The binder covers a mostly helical surface of an Hpt domain-containing protein from a Chitinophagaceae bacterium. Hydrophobic side chains occupy the middle of this surface, and charged and polar ones line its edges. The binder is a 65-residue miniprotein that lays two helices across it. Nothing here has been tested at the bench: the structures and all changes in binding are computed predictions.

Target sequence: MSEDLIDYSFLEELSGGAPQYKYDILGIFLDTMNEGLHNLANHITSDDFEAIEKQAHALKSPSGIVKVKGMHEIFQKIEHLGRERTGKEEIMQLFAEVQSTYQAAKPILEEERAKNEKLLDKEE

Starting binder sequence: MSLKEQERAARRINRRAEKIYFRKWGKENPNGPEDPEAREELLDTFKIFRKAFKKIRKIFRKLAQ

This is the structural model for those sequences.
């Protein structure tokens, strides 16, 4: 059951059930998270707090659309710590948590995206 | 459904998504218009919606070929 990890109700409301819109939003989310989490890890390793702040900021907005449990809040915390240029140990703990959460959510989101792709094929 | 009707439907979906998100954003950010961080997140979110809308239009143009 993925209902506790991913809440699709907001995406469904936003899209009005439109499979193409859900497909594209989920794709944008997955692409942004894959690239963004990789970059964020590098910024943390480099102690580049300005880059940490900017990358975490960029990950908040997609997390507000596709509601994966805790991700928006974690990115907001990482962003604020990066802005304060402090708390590397806490940033590392938060990053480990968000990466674990995303890795659990990723295959579920990919399956949901594929489901919407199949609906588009039937419309053809 | 014609290409023009599909484009209108996609645009309507985008505007609807913006309205729904703006209402939720306003509830979560009572001083949102005066908060630079909240404003930036709103605008960034609208950019994501417009990106999704542009992808829908691009697909419809290819199908019309």
């Amino acid at each position: 059951m993925s209902e506790d990890l991913i809440d699709y109700s907001f995406l469904e409301e936003l899209s009005g059930g439109a499979p193409q819109y859900k497909y594209d939003i989920l794709g944008i989310f997955l692409d942004t998270m894959n690239e963004g989490l990789h970059n964020l890890a590098n910024h943390i390793t480099s102690d580049d707090f300005e880059a940490i702040e900017k990358q975490a900021h960029a990950l908040k907005s997609p997390s507000g659309i596709v509601k994966v449990k805790g991700m928006h809040e974690i990115f907001q915390k990482i962003e604020h710590l990066g802005r304060e240029r402090t708390g590397k140990e806490e940033i590392m703990q938060l990053f480990a948590e968000v990466q674990s959460t995303y890795q659990a959510a990723k295959p579920i989101l990919e399956e949901e995206r594929a489901k919407n792709e199949k609906l588009l094929d039937k419309e053809e | 459904m014609s290409l023009k009707e599909q484009e209108r439907a996609a645009r309507r979906i985008n505007r609807r998504a913006e309205k729904i998100y703006f209402r939720k954003w306003g509830k979560e950010n009572p001083n949102g218009p005066e908060d630079p961080e909240a404003r930036e997140e709103l605008l960034d979110t609208f950019k994501i919606f417009r990106k999704a809308f542009k992808k829908i239009r691009k697909i419809f143009r290819k199908l019309a070929q």

Each design mutates the running best, initially the starting binder, and is compared with it. Mutations are always in the binder.

The first design carries K55->R in the second helix, where the lysine lies against the target's D24 and I28. Predicted binding is about the same, and the mutation is not kept. The arginine retains both contacts and adds a salt bridge to the target's D31, but it also approaches the target's R113, while binder E41 loses a backbone hydrogen bond to target S61. The gain and the costs may cancel.

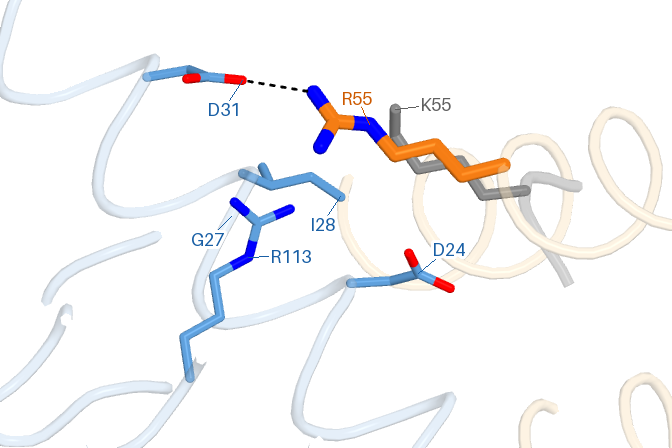
K55->R beside target D24, I28, D31 and R113, with the old side chain in gray, the new one in orange and the target's residues in blue. Throughout, dashed lines are the polar contacts of just the one model drawn; the text counts only contacts that most of the models share.

In the first helix, R16->Y replaces an arginine that hydrogen-bonds to the backbone of target E13 and L14. This design is predicted to bind far more weakly, and the model cannot place it reliably on the target. Those residues lie near the end of a target helix, where exposed carbonyls suit the several hydrogen-bond donors of arginine. A single tyrosine hydroxyl is probably a poor substitute.

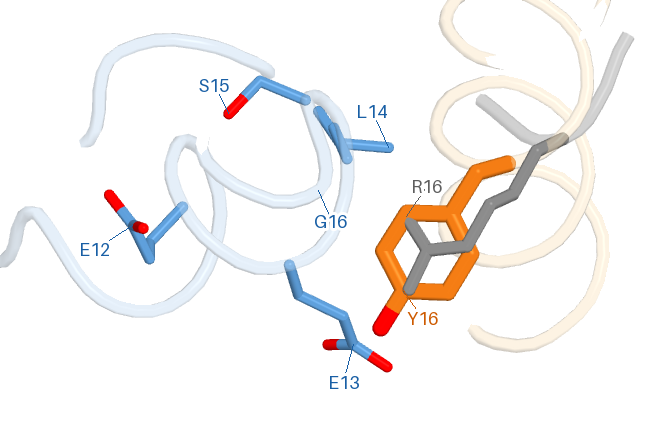
R16->Y near target E13, L14 and S15, with the variant laid onto the earlier design's pose.

R16->K is next paired with E37->M. Besides the backbone-bonding arginine, this changes a second-helix glutamate that forms salt bridges with target K60 and R83, hydrogen-bonds to H80 and sits near the like-charged E79. The pair comes out far behind in the prediction, with no dependable binding geometry. Lysine keeps the charge of arginine but lacks its forked head, and methionine cannot form salt bridges. Either change, or both, could be responsible.

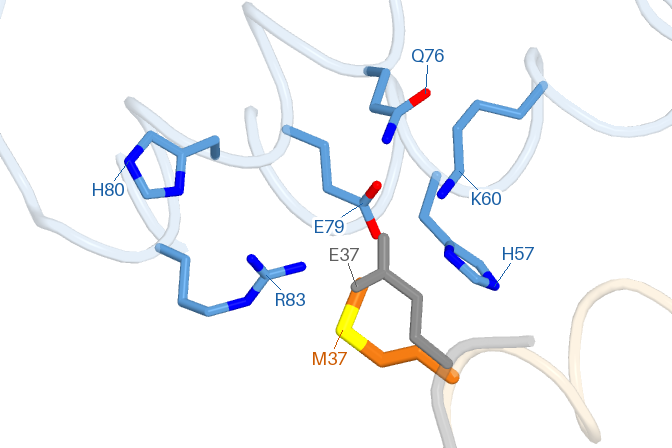
E37->M among target K60, E79, H80 and R83.

Two first-helix mutations, I20->T and K24->L, are then made together. The isoleucine rests on target E13 and L14, and the lysine touches target F10 close to the positive charge of K67. The model predicts weaker binding. Both new residues keep the packing partners of the old, and binder R23 gains a salt bridge to target E13, but binder R16 loses its bond to the E13 backbone. The smaller, more polar threonine may support this region less well, although its effect cannot be separated from that of the leucine.

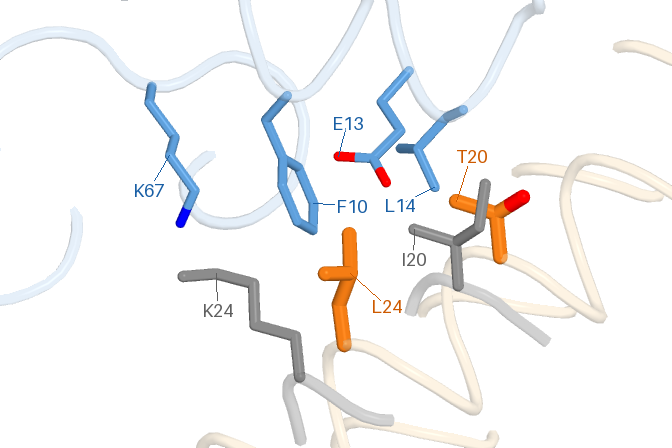
I20->T and K24->L with target F10, E13, L14 and K67.

K55->D reverses the charge of the lysine that lies along target D24 and I28. Much weaker binding is predicted, and the position of the binder becomes uncertain. Aspartate would bring a negative charge toward the target's D24 and D31 and offer little hydrocarbon to I28. Since arginine is tolerated, the site appears to prefer a long, positive side chain.

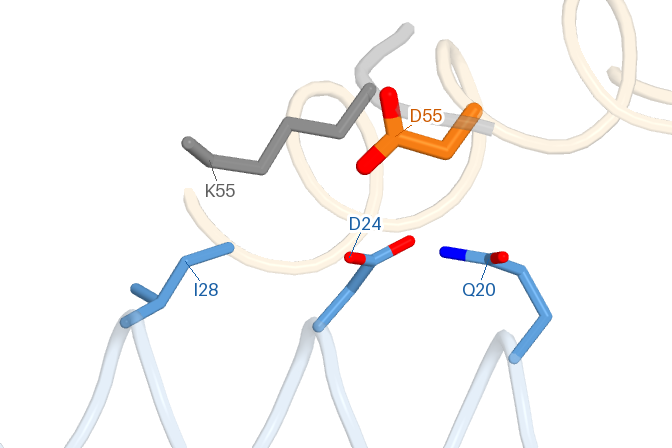
K55->D near target Q20, D24 and I28.

One helical turn away, A52->Y changes an alanine that meets the target's Y21 and I25. In the prediction this design falls far behind, and no trustworthy complex emerges. An alanine in direct contact implies a close approach between the proteins, so there is probably no room for an aromatic ring.

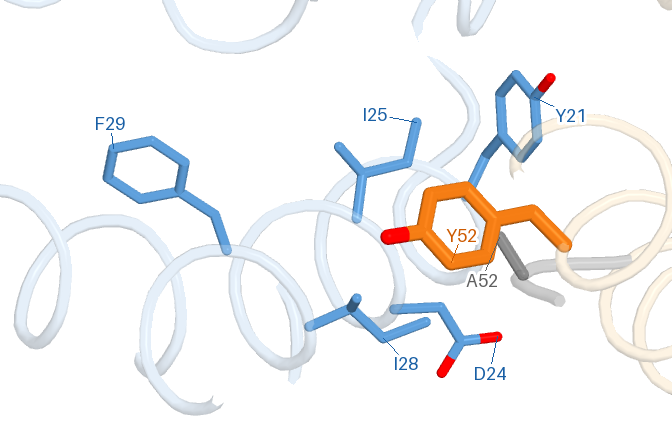
A52->Y facing target Y21, D24, I25 and I28.

With I20->F, the isoleucine against target E13 and L14 is changed on its own. The variant is predicted to bind much more weakly and finds no well-defined placement. Phenylalanine is also hydrophobic, so the likely difficulty is the size and shape of its rigid ring.

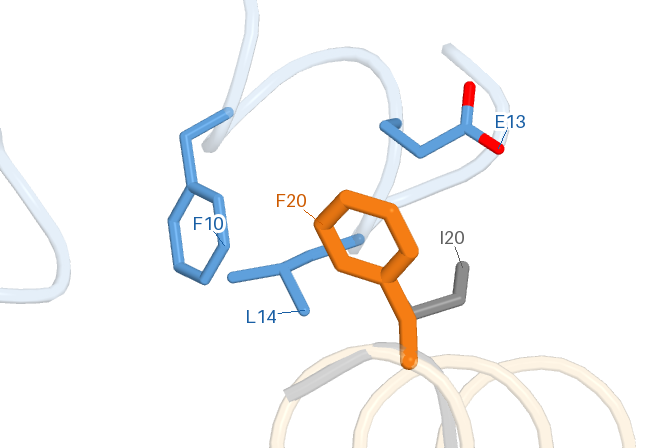
I20->F beside target F10, E13 and L14.

The following design combines A17->Q in the first helix with F49->L in the second. The alanine contacts target L14 and Y21, and the phenylalanine contacts target L14 and I65. It comes out behind in the prediction, and its new contacts cannot be read with confidence. Glutamine may crowd a tight, nonpolar space and leucine may leave a gap, but neither is tested alone.

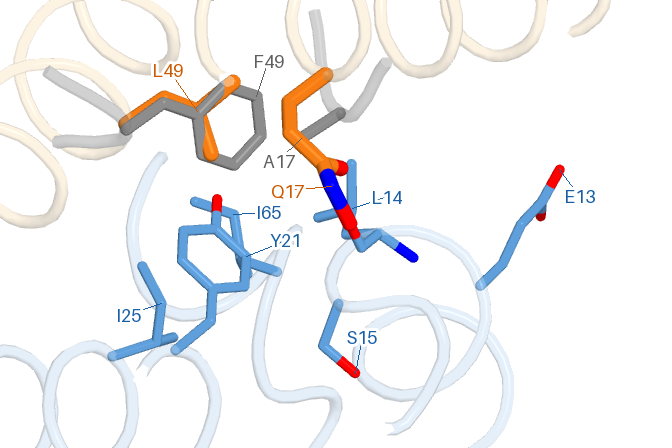
A17->Q and F49->L around target L14, Y21, I25 and I65.

Near the binder's C-terminus, L63->K replaces a leucine that has no steady contact with the target. This design is predicted to bind more tightly and becomes the running best. The lysine forms a salt bridge with E124, the target's terminal residue. Elsewhere, binder E41 settles against target S61, and binder E40 loses its hydrogen bond to target H57. The bridge may contribute, but exchanging a hydrophobic residue that has no target partner for a polar one could also help in itself.

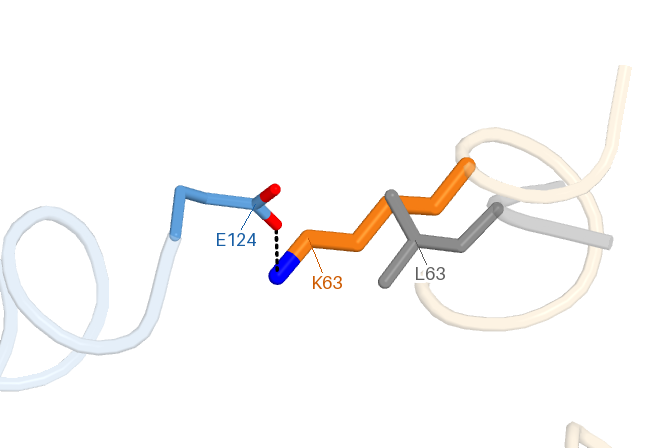
L63->K with target E124.

K63->E then puts a negative charge in place of the lysine paired with target E124. The prediction is essentially unchanged, and K63 stays. The glutamate makes no lasting contact with the target, so the salt bridge seems dispensable. What lysine and glutamate share, a charged side chain suited to water, is the more plausible advantage over leucine.

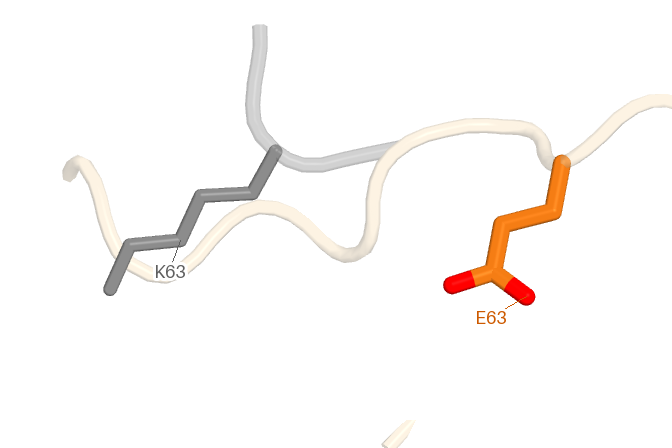
K63->E, with the old binder laid onto the new pose and no target residue close enough to be drawn.

I59->L alters a second-helix isoleucine that only grazes the target's Q20. The design draws level with the running best in the prediction and is set aside. Leucine makes the same marginal contact, as might be expected of a side chain with the same size and character.

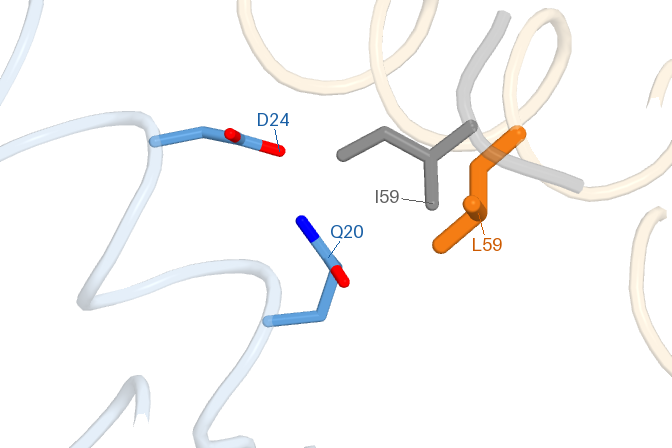
I59->L near target Q20 and D24.

In the running best, binder E41 lies against target K60, S61 and H72, with a salt bridge to the first, a backbone hydrogen bond to the second and a hydrogen bond to the third. E41->S shortens this residue and removes its charge. Binding is predicted to be far weaker, and the model no longer settles on an arrangement for the complex. Serine presumably lacks the reach and charge to serve this polar cluster.

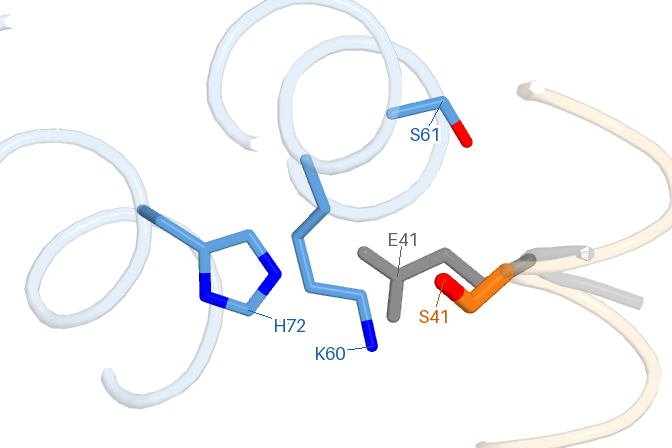
E41->S near target K60, S61 and H72, with the variant laid onto the earlier design's pose.

I20->A trims the isoleucine that covers target E13 and L14. The prediction puts this design behind the running best. Alanine still touches both residues, but binder R16 loses both backbone hydrogen bonds and binder E41 loses its bridge to target K60, although binder E40 regains its bond to H57. Taken with the threonine and phenylalanine variants, this suggests that position 20 needs a medium-sized hydrophobic residue, which may also help hold R16 in place.

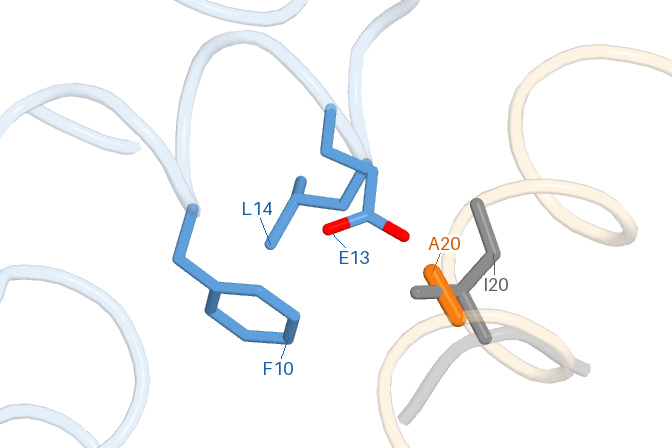
I20->A beside target F10, E13 and L14.

R16->Y is now made in the binder carrying K63, again replacing the arginine bonded to the backbone of target E13 and L14. Once more the design is predicted to bind far more weakly, with no reliable placement. The repeated result supports the inference that these backbone bonds anchor the first helix.

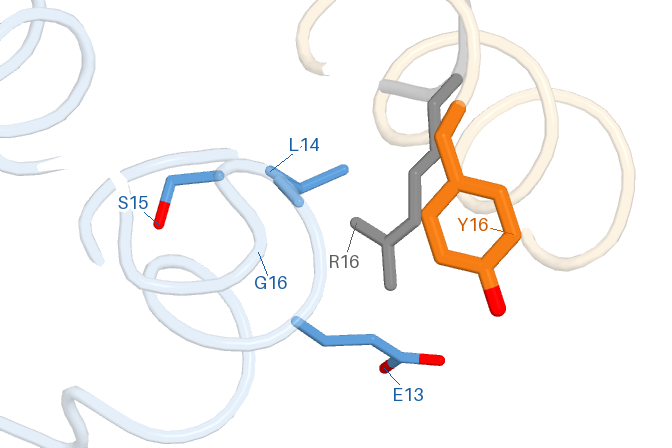
R16->Y near target E13, L14, S15 and G16, with the variant laid onto the earlier design's pose.

I59->R returns to the isoleucine at the fringe of target Q20. This design comes out ahead in the prediction, so R59 joins K63 in the running best. The arginine extends to the target's Y23 and L120 and forms a salt bridge with D24. Binder E40 recovers its hydrogen bond to target H57, while binder E41 gives up its bridge to K60 and its contacts with S61. Length and charge together probably let arginine use a surface that neither isoleucine nor leucine reaches.

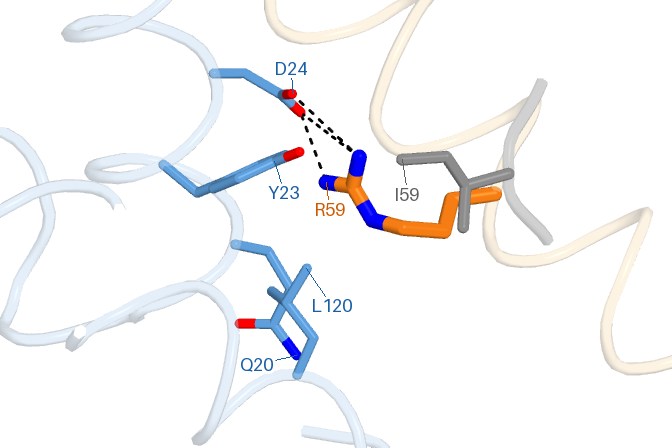
I59->R among target Q20, Y23, D24 and L120.

K24->Q and K55->R are then introduced together, changing one lysine that touches target F10 and another that lies against target D24 and I28. Tighter binding is predicted, and both mutations are carried forward. The glutamine still touches F10, and the arginine again adds a bridge to D31 while approaching R113. Further contacts appear between binder E41 and target K60, binder F49 and target Y21, and binder F60 and target Q20. Because K55->R made no clear difference earlier, the glutamine may matter more, but this design alone cannot establish that.

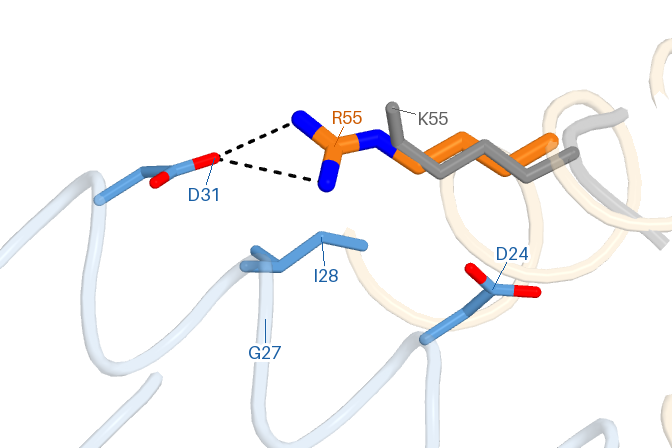
K55->R beside target D24, G27, I28 and D31.

R55->K keeps Q24 but reverts the arginine that contacts target D24 and I28 and bridges to D31. The design is predicted to bind about as tightly as the running best, which retains R55. Lysine keeps the D24 and I28 contacts, loses both the bridge and the proximity to R113, and binder E41 regains its backbone bond to target S61. The preceding gain therefore probably comes from K24->Q, although the contacts at position 24 do not explain why.

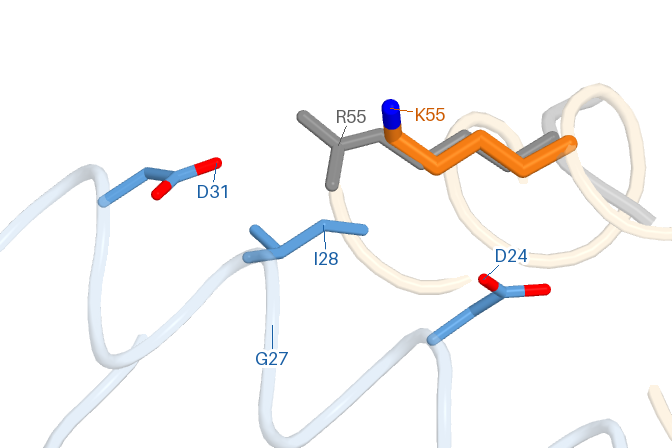
R55->K beside target D24, G27, I28 and D31.

In the middle of the second helix, I48->Y replaces an isoleucine seated on target S61, P62 and I65. The prediction places this design far behind. The tyrosine touches target I25, I28, P62 and I65 and hydrogen-bonds to the backbone of I25 and F29, and binder T45 gains a bond to target S61. However, binder E41 and F60 lose their contacts with target K60 and Q20. The large ring may wedge into the target's surface at the expense of the fit on either side, so its extra contacts bring no net benefit.

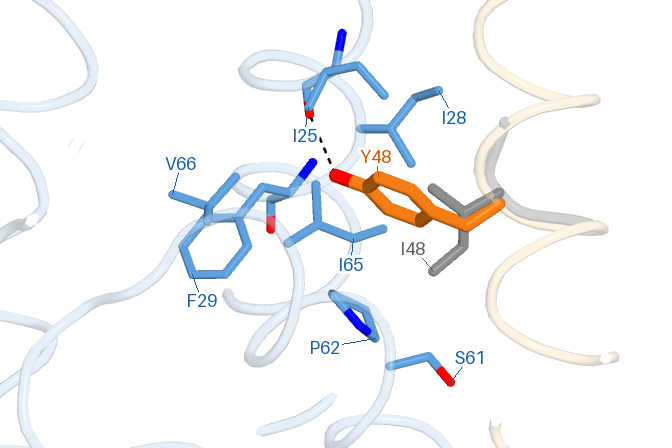
I48->Y among target I25, I28, F29, S61, P62 and I65.

The best design overall is the one reached by adding L63->K, I59->R, and then K24->Q with K55->R. It is predicted to bind far more tightly than the starting binder, and its interface is modelled with confidence.

Final binder sequence: MSLKEQERAARRINRRAEKIYFRQWGKENPNGPEDPEAREELLDTFKIFRKAFKRIRKRFRKKAQ

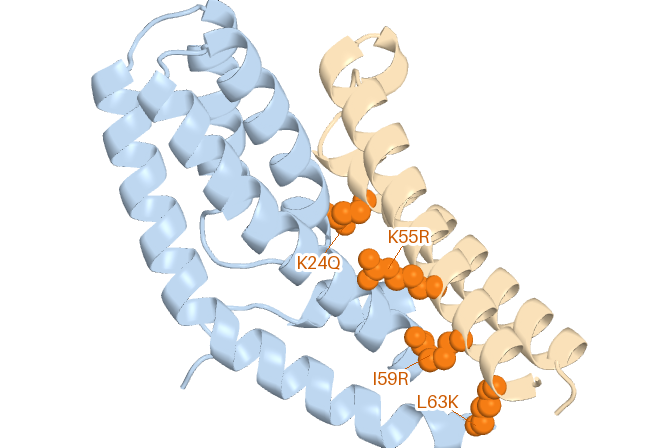
The whole final complex, with the target in pale blue, the binder in pale orange and the side chains that differ from the start as orange spheres.

Against this target, the predictions favor a closely fitted hydrophobic center over its L14, Y21, I25, P62 and I65. The binder supplies this with a small residue at 52 and isoleucines at 20 and 48, along with A17 and F49, which are tested only as a pair. Around that center, the predictions favor arginine at 16 for the backbone of target E13 and L14, and glutamate at 41 for target K60 and H72. Binder E37 also faces K60, although its contribution is not isolated. Near the target's D24, the preferred residues are lysine or arginine at 55 and arginine at 59. Glutamine appears preferable to lysine at 24, and position 63 accepts either charge in place of leucine. The changes to avoid, on the computed evidence, are aromatic rings at 16, 20, 48 or 52, shorter side chains at 20 or 41, and a negative charge at 55.